# Substitutions in a nanobody against a Flavobacteriaceae lipocalin family protein

The target was a lipocalin family protein from Flavobacteriaceae: MKQLTRIFLALSIGIFFSCTSDDDSTSPSLSNAELIIGSWTWTAQSENGVTEDLSNCNLLETYVYNGTQAEQTDYYGDACDQSYSSTENYSIDGNILTFSDVDDETDFYSEEIIELNATTLKLKYVETYQSETFTYIDTYTKIN

The starting nanobody, numbered sequentially along its chain, was: EVQLVESGGGLVQAGGSLRLSCVASGIGYRLINVAWYRQPPGNERDWVATIDRKKKHKADSVKGRFTVSRDNAKNTLYLQMNSLEPEDTATYYCWDEDEDIWGQGTLVTVSS

Computed backbone of the complex, before any changes:
């Protein structure tokens, strides 16, 4: 069997992140408060770095931020065909997203925005149980 | 084995307050997705309040009067009930959604 020794160079140079910007006009970046506005779906979760599956009903959930309030729609039933919506006030200070009860602003909790761009929102929540720390990361994808 | 034990029920006059506790037992067990339900005499079990990891939800009938909270150090779910009305008379149950486990209940009777 004759071996063909012709080397062809497959240059699949993964070329090019175009992150070199021509910054002769500085464009302001969008703030987290501007970027979060819109509708999102829950697409991933992890606990202490371990990915956990989402249920079929979880994958239907929607999260709508309008500038001052967040509305979450959850689904239940065998066919995920029944729904329940809830609304909270929210505010953003830097990377801290704070939710509060619409009827009692002293009833609040905060999450850290660890990623937010036009397509992806990642929220981090840390909780301690009896001196053990649990870190949750939820990933949301923008609905277009 | 995991058990939920409610306590703090009793007889109280209208306008009064009670604090219910639900203590979870079990090594390594955590109260994460947990709720209070109540069953009025002769009626079906009604939802009262939920903690879903960090998010709290309350039924419209108890907003402004009841507060749900959780103490992770004690593995305990609380229901603070203020401005009690005779219509709040019920057996109160805690429920762990993840394990589908109910407590045995604690009776609250509100007299006028």
């Amino acid at each position: 069997m004759k071996q063909l020794t012709r080397i062809f160079l497959a240059l699949s140079i993964g070329i090019f992140f175009s992150c070199t910007s021509d910054d002769d006009s500085t464009s302001p970046s969008l703030s987290n408060a501007e970027l979060i506005i819109g509708s999102w779906t829950w697409t991933a979760q992890s606990e202490n770095g371990v990915t956990e599956d989402l249920s079929n009903c979880n994958l239907l959930e929607t999260y709508v931020y309008n500038g001052t309030q967040a509305e979450q729609t959850d689904y239940y039933g065998d066919a995920c065909d029944q729904s329940y919506s809830s609304t909270e006030n929210y505010s953003i200070d830097g990377n801290i997203l704070t939710f509060s009860d619409v009827d009692d602003e002293t009833d609040f909790y905060s999450e850290e925005i660890i990623e937010l761009n036009a397509t992806t929102l990642k929220l981090k929540y840390v909780e301690t149980y009896q001196s053990e720390t649990f870190t949750y990361i939820d990933t949301y994808t923008k609905i277009n | 084995e995991v058990q939920l034990v409610e306590s703090g029920g009793g007889l109280v006059q209208a306008g009064g307050s009670l604090r219910l506790s639900c203590v979870a037992s079990g090594i390594g067990y955590r109260l994460i997705n947990v709720a209070w339900y109540r069953q009025p005499p002769g009626n079906e079990r009604d939802w009262v309040a939920t903690i879903d990891r960090k998010k709290k939800h309350k039924a419209d009938s108890v907003k402004g009067r009841f507060t749900v909270s959780r103490d992770n150090a004690k593995n305990t779910l609380y229901l603070q009930m203020n401005s009690l009305e005779p219509e709040d008379t019920a057996t109160y149950y805690c429920w762990d959604e993840d394990e589908d486990i109910w407590g045995q209940g604690t009776l609250v009777t509100v007299s006028s």

All structures and binding effects here were computed and would need experimental confirmation.

## Arginine in place of Lys55

The first step put arginine in place of Lys55, a binder CDR2 residue that formed a salt bridge with target Glu88, hydrogen-bonded to Gln72 and Ser86, and lay against Tyr109. Predicted affinity was about the same, so the starting design remained the running best.

Arginine stayed against target Tyr109, hydrogen-bonded to it and Tyr140, and paired with Glu111. One set of polar partners apparently compensated for the other.

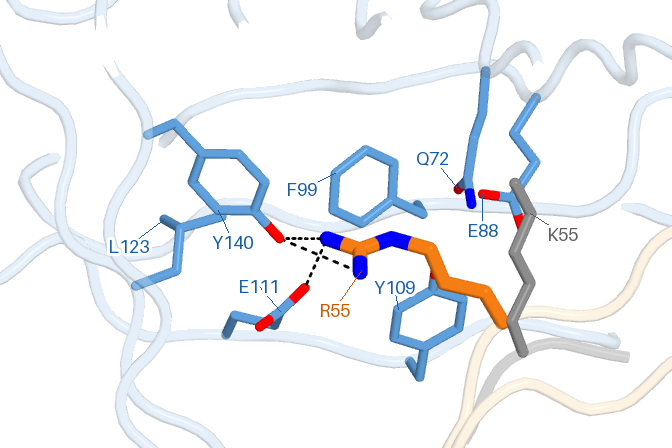
Arginine (orange) in place of Lys55 (gray), with target residues including Glu88, Tyr109 and Glu111 in blue. These views use one predicted model apiece and draw its polar contacts as dashes; only those that persist from model to model count as bonds in the text.

## Glycine in place of Arg53

In CDR2, Arg53 rested against target Tyr136 and formed a salt bridge with Asp138. With glycine there, the nanobody was predicted to bind far worse.

No reliable pose emerged. Losing the side chain probably cost both charge pairing and packing, and glycine may also have loosened the loop.

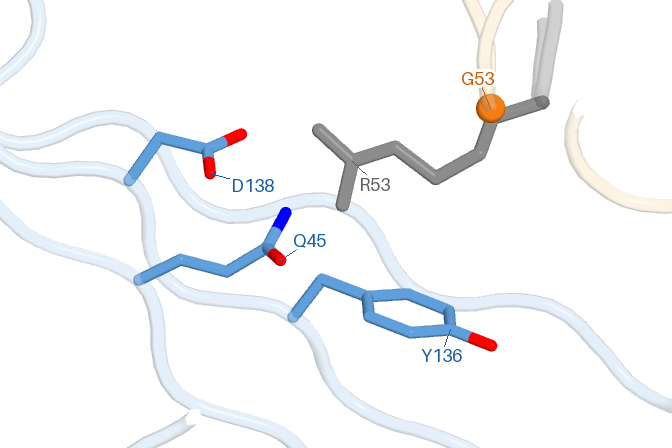
Glycine in place of Arg53, with target Gln45, Tyr136 and Asp138.

## Methionine in place of Arg30

Arg30, in CDR1, paired with target Glu47, hydrogen-bonded to Tyr136 and leaned on Tyr129 and Phe134. Substituting methionine sharply decreased predicted affinity.

The complex could not be modelled with confidence. Methionine can pack against aromatic rings, but presumably could not replace arginine's polar interactions.

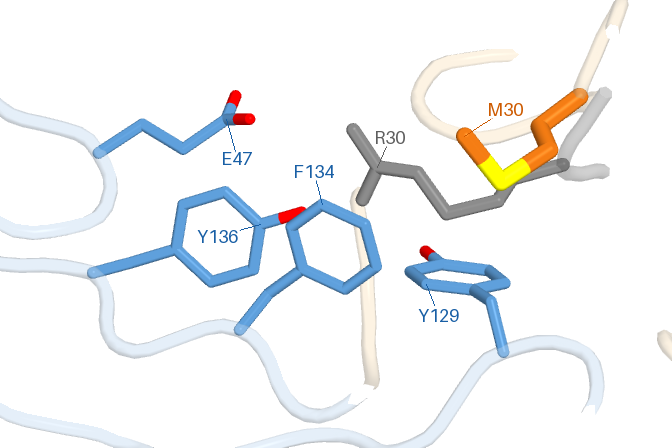
Methionine in place of Arg30, with target Glu47, Tyr129, Phe134 and Tyr136.

## Arginine in place of His57

His57 of CDR2 only grazed target Tyr84 and Ser86. Arginine in its place was expected to enhance affinity, and this design became the running best.

The new side chain settled against both residues and formed a salt bridge with target Asp74. Either these contacts or the removal of histidine could have accounted for the gain.

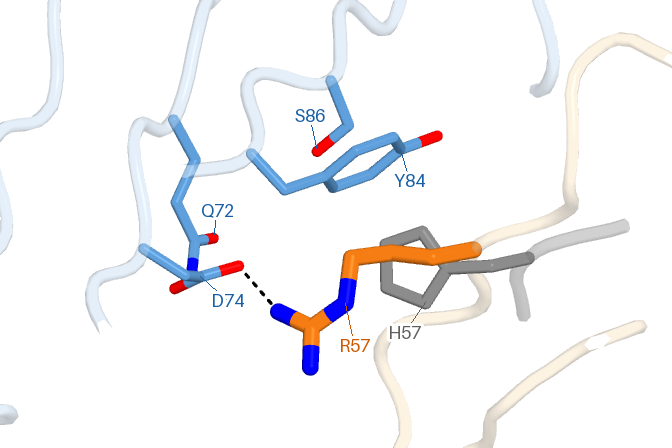
Arginine in place of His57, with target Asp74, Tyr84 and Ser86.

## Serine in place of Arg57

The next step put serine in place of the binder's new Arg57, which contacted target Asp74, Tyr84 and Ser86. Predicted affinity hardly moved, and arginine was kept.

Serine merely brushed target Tyr84. The salt bridge therefore seemed dispensable, suggesting that the earlier gain owed more to removing histidine.

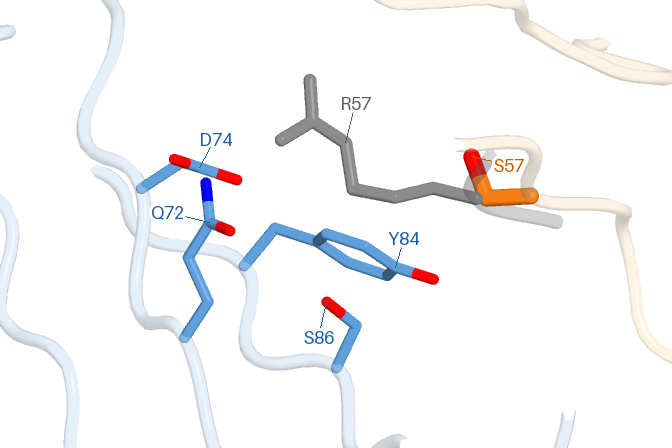
Serine in place of Arg57, with target Asp74, Tyr84 and Ser86.

## Histidine in place of Arg30

Histidine was tried in place of binder Arg30, which linked target Glu47 to the aromatic cluster of Tyr129, Phe134 and Tyr136. The variant was predicted to bind worse.

In a shifted pose, histidine touched target Tyr129, Gln130 and Phe134 and hydrogen-bonded to Glu132. That apparently did not offset the lost bonds to Glu47 and Tyr136, or the broken salt bridge between binder Lys54 and target Glu111.

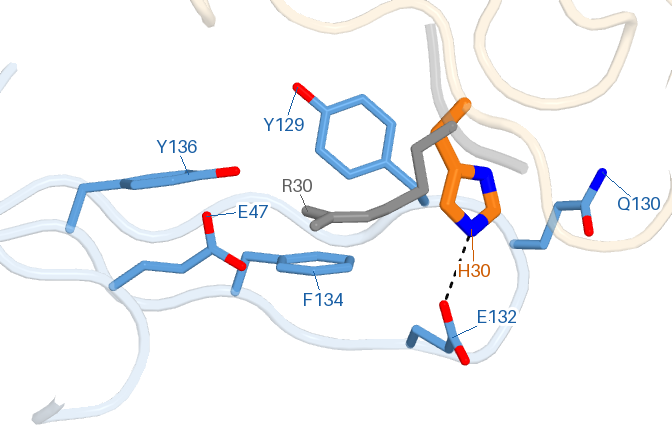
Histidine in place of Arg30, with target Glu47, Tyr129, Glu132 and Phe134.

## Valine in place of Arg53

Valine went in place of binder Arg53, the partner of target Tyr136 and Asp138. This substitution was expected to reduce affinity greatly.

Valine nestled against target Tyr125, Glu127 and Tyr136 but could not pair with Asp138, and several contacts elsewhere changed. Packing alone seemed insufficient at this position.

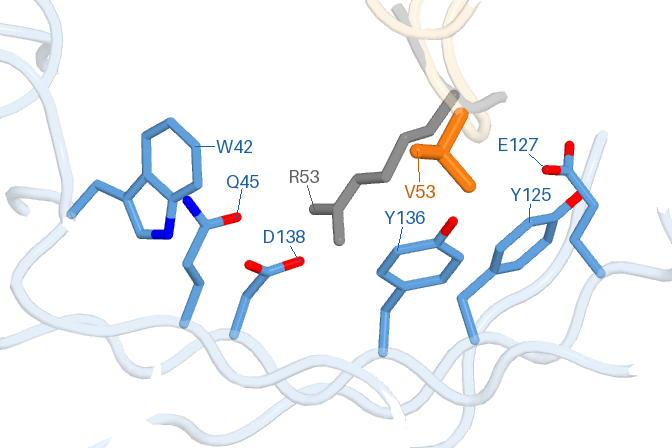
Valine in place of Arg53, with target Tyr125, Glu127, Tyr136 and Asp138.

## Lysine in place of Arg30

Lysine in place of binder Arg30 offered a different positive side chain to target Glu47 and the aromatic cluster. Predicted affinity decreased steeply.

Lysine retained the salt bridge and the packing against target Tyr129 and Phe134, but lost the hydrogen bond to Tyr136. Binder Lys54 also parted from target Glu111. Charge alone appeared inadequate, perhaps because arginine's flat guanidinium group offers a shape and hydrogen-bonding pattern that lysine lacks.

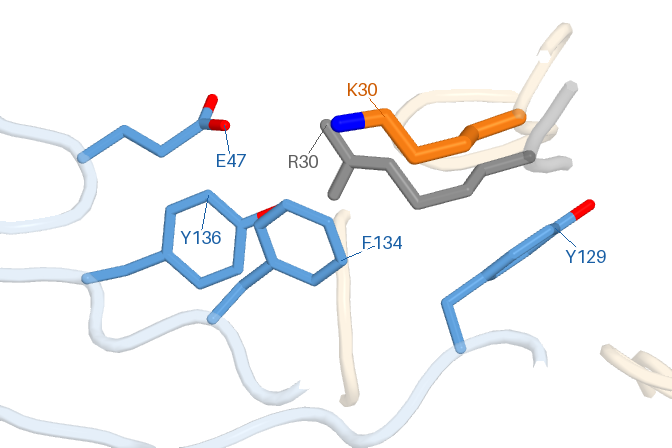
Lysine in place of Arg30, with target Glu47, Tyr129, Phe134 and Tyr136.

## Asparagine in place of Arg57

Binder Arg57 paired with target Asp74 and lay along Tyr84 and Ser86. With asparagine there, the design was predicted to bind about equally well, leaving the running best unchanged.

Asparagine made only glancing contact with target Tyr84 and Ser86. Like serine, it suggested that this position needed neither length nor charge.

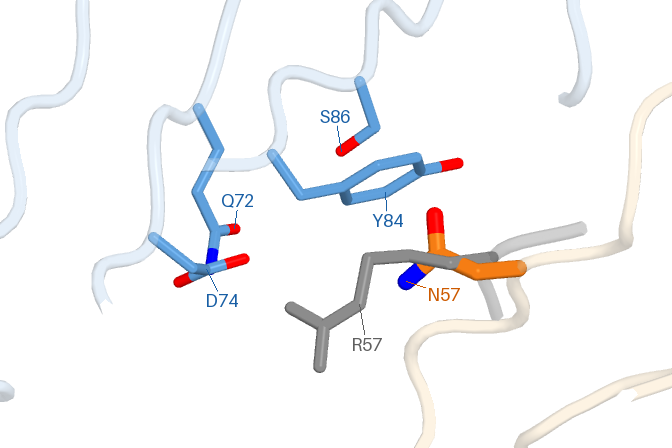
Asparagine in place of Arg57, with target Asp74, Tyr84 and Ser86.

## Lysine in place of Arg53

This step set lysine in place of binder Arg53, which contacted target Tyr136 and Asp138. A decrease in predicted affinity followed.

Lysine preserved both contacts and added target Tyr125, while binder Lys54 lost its salt bridge to target Glu111. Keeping the charge may explain why lysine cost less than glycine or valine, although arginine's geometry still seemed preferable.

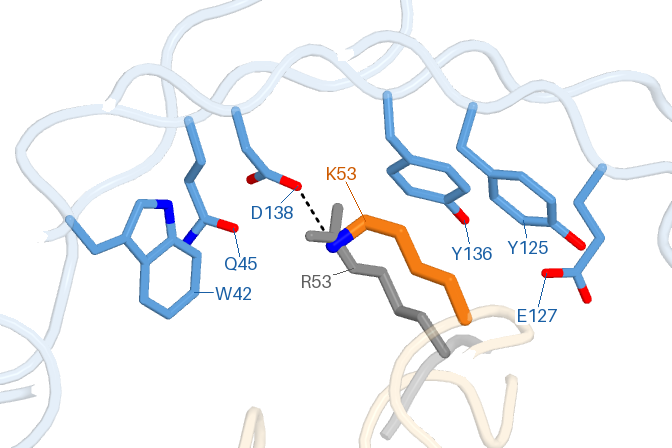
Lysine in place of Arg53, with target Tyr125, Tyr136 and Asp138.

## Threonine in place of Leu31

Leu31 in CDR1 hydrogen-bonded through its backbone to target Tyr129. The nanobody with threonine there was predicted to bind worse.

The pose shifted, threonine scarcely reached target Tyr129, and binder Lys54 lost contact with target Tyr109 and Glu111. Side chains can influence where a backbone sits, so the smaller, more polar residue may have supported the loop less well.

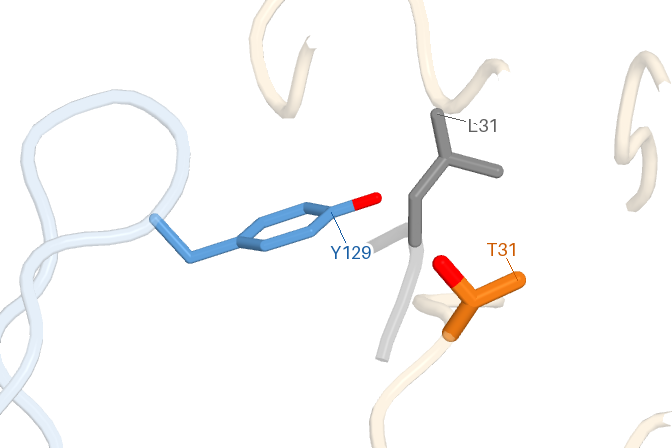
Threonine in place of Leu31, with target Tyr129.

## Asparagine in place of Lys54

Lys54 in CDR2 sat against target Tyr109, Glu111 and Tyr125, forming a salt bridge with the glutamate. With asparagine in its place, predicted affinity increased greatly. The substitution joined Arg57 in the running best.

Asparagine hydrogen-bonded to the backbone of target Ser110 and stayed against Glu111 and Tyr125. Binder Lys55 took over the Glu111 salt bridge and binder Arg53 gained contact with Tyr125, though some contacts elsewhere disappeared. The shorter, neutral amide probably fitted this target strand better and may have eased crowding among the loop's positive charges.

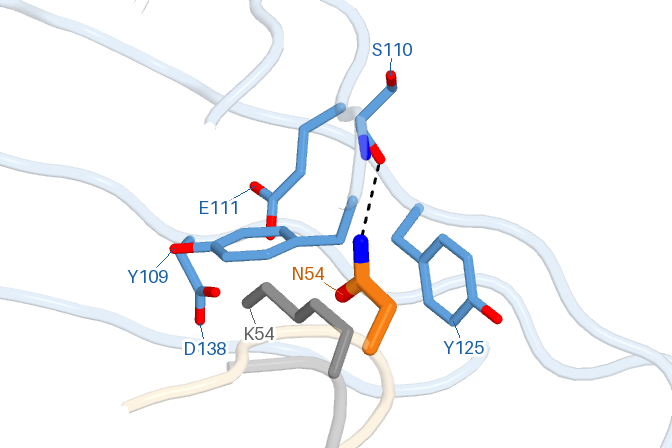
Asparagine in place of Lys54, with target Tyr109, Ser110, Glu111 and Tyr125.

## Arginine in place of Lys56

Lys56 of CDR2 formed a salt bridge with target Asp107 and rested on Tyr109. Arginine was expected to leave affinity essentially unchanged, so lysine stayed.

Arginine kept the contact with target Tyr109 without the salt bridge, suggesting that this charge pair contributed little.

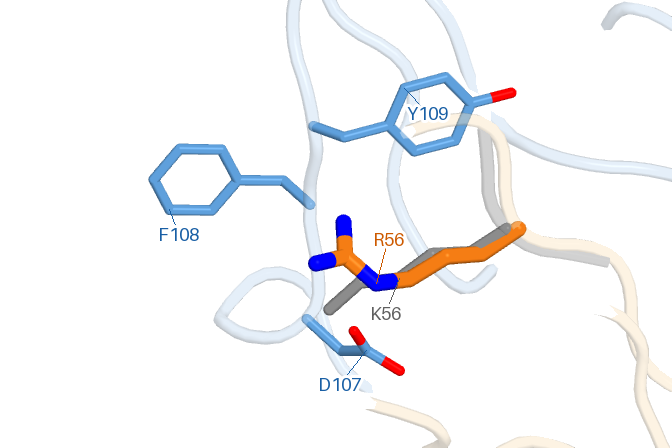
Arginine in place of Lys56, with target Asp107, Phe108 and Tyr109.

## Isoleucine in place of Leu31

Isoleucine was tried in place of binder Leu31, whose backbone bonded to target Tyr129. Predicted affinity held about level, and the running best kept leucine.

The backbone hydrogen bond survived, and binder Asn54 gained contacts with target Tyr109 and Glu111. Since isoleucine and threonine both branch near the backbone, threonine's drawback was more likely size or polarity.

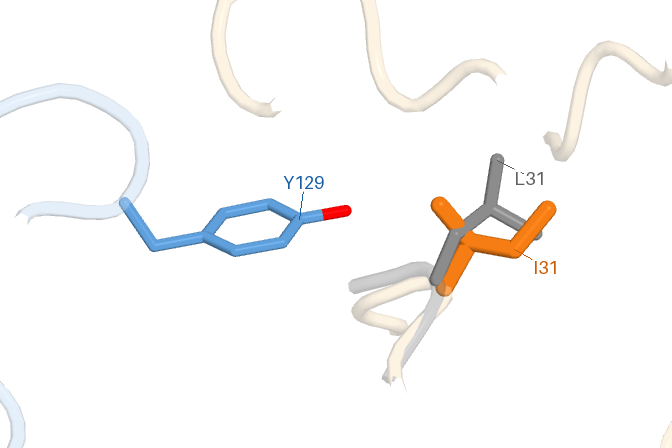
Isoleucine in place of Leu31, with target Tyr129.

## Serine in place of Arg30

Serine in place of binder Arg30 shortened the side chain that engaged target Glu47, Tyr129, Phe134 and Tyr136. The substitution was expected to reduce affinity and was not kept.

Of those partners, serine reached only Tyr129, which probably accounted for the decrease. The contacts did not explain why serine and histidine cost less than lysine.

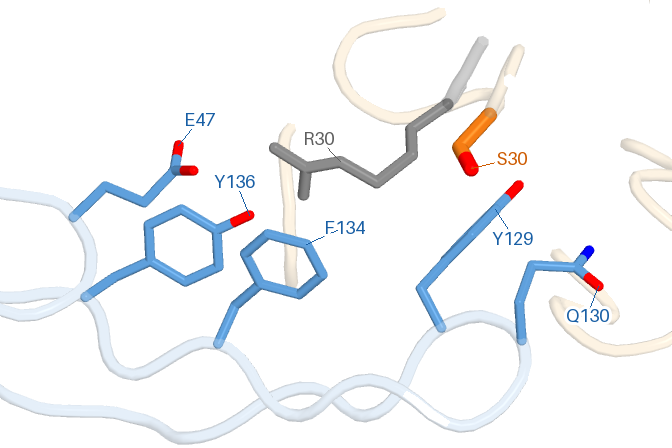
Serine in place of Arg30, with target Glu47, Tyr129, Phe134 and Tyr136.

## The design with Asn54 and Arg57

The best design overall carried asparagine in place of Lys54 and arginine in place of His57: EVQLVESGGGLVQAGGSLRLSCVASGIGYRLINVAWYRQPPGNERDWVATIDRNKKRKADSVKGRFTVSRDNAKNTLYLQMNSLEPEDTATYYCWDEDEDIWGQGTLVTVSS

It was predicted to bind far better than the starting nanobody, and its interface was modelled with confidence.

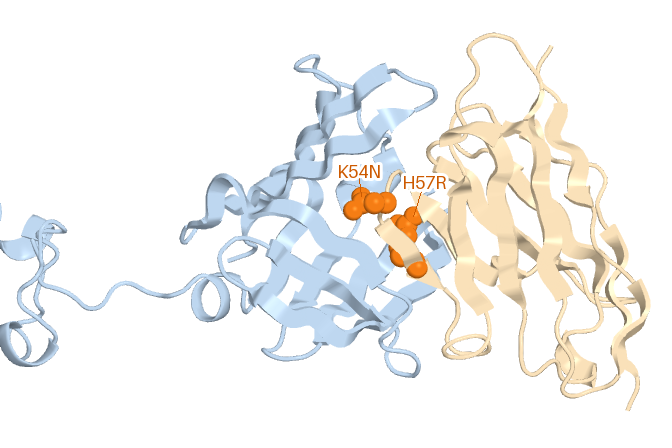
The final complex, with the target pale blue, the binder pale orange, and binder Asn54 and Arg57 as orange spheres.

## What this target wants from a binder

The predictions favored arginine at binder positions 30 and 53, each meeting an acidic target residue beside aromatic rings: Glu47 for the first and Asp138 for the second. At position 54 they favored a short, neutral amide that could bond to the target backbone, with neighboring Lys55 supplying the charge for target Glu111. Position 31 suited a bulky hydrophobic residue, either leucine or isoleucine.

Other binder positions were more permissive. Lysine and arginine were comparable at 55 and 56, while serine and asparagine matched arginine at 57.

The predictions argued against replacing Arg30 or Arg53, even with lysine, and against threonine at 31, lysine at 54 or histidine at 57. Although this target surface was acidic, the placement and shape of a positive side chain seemed to matter more than the binder's total charge.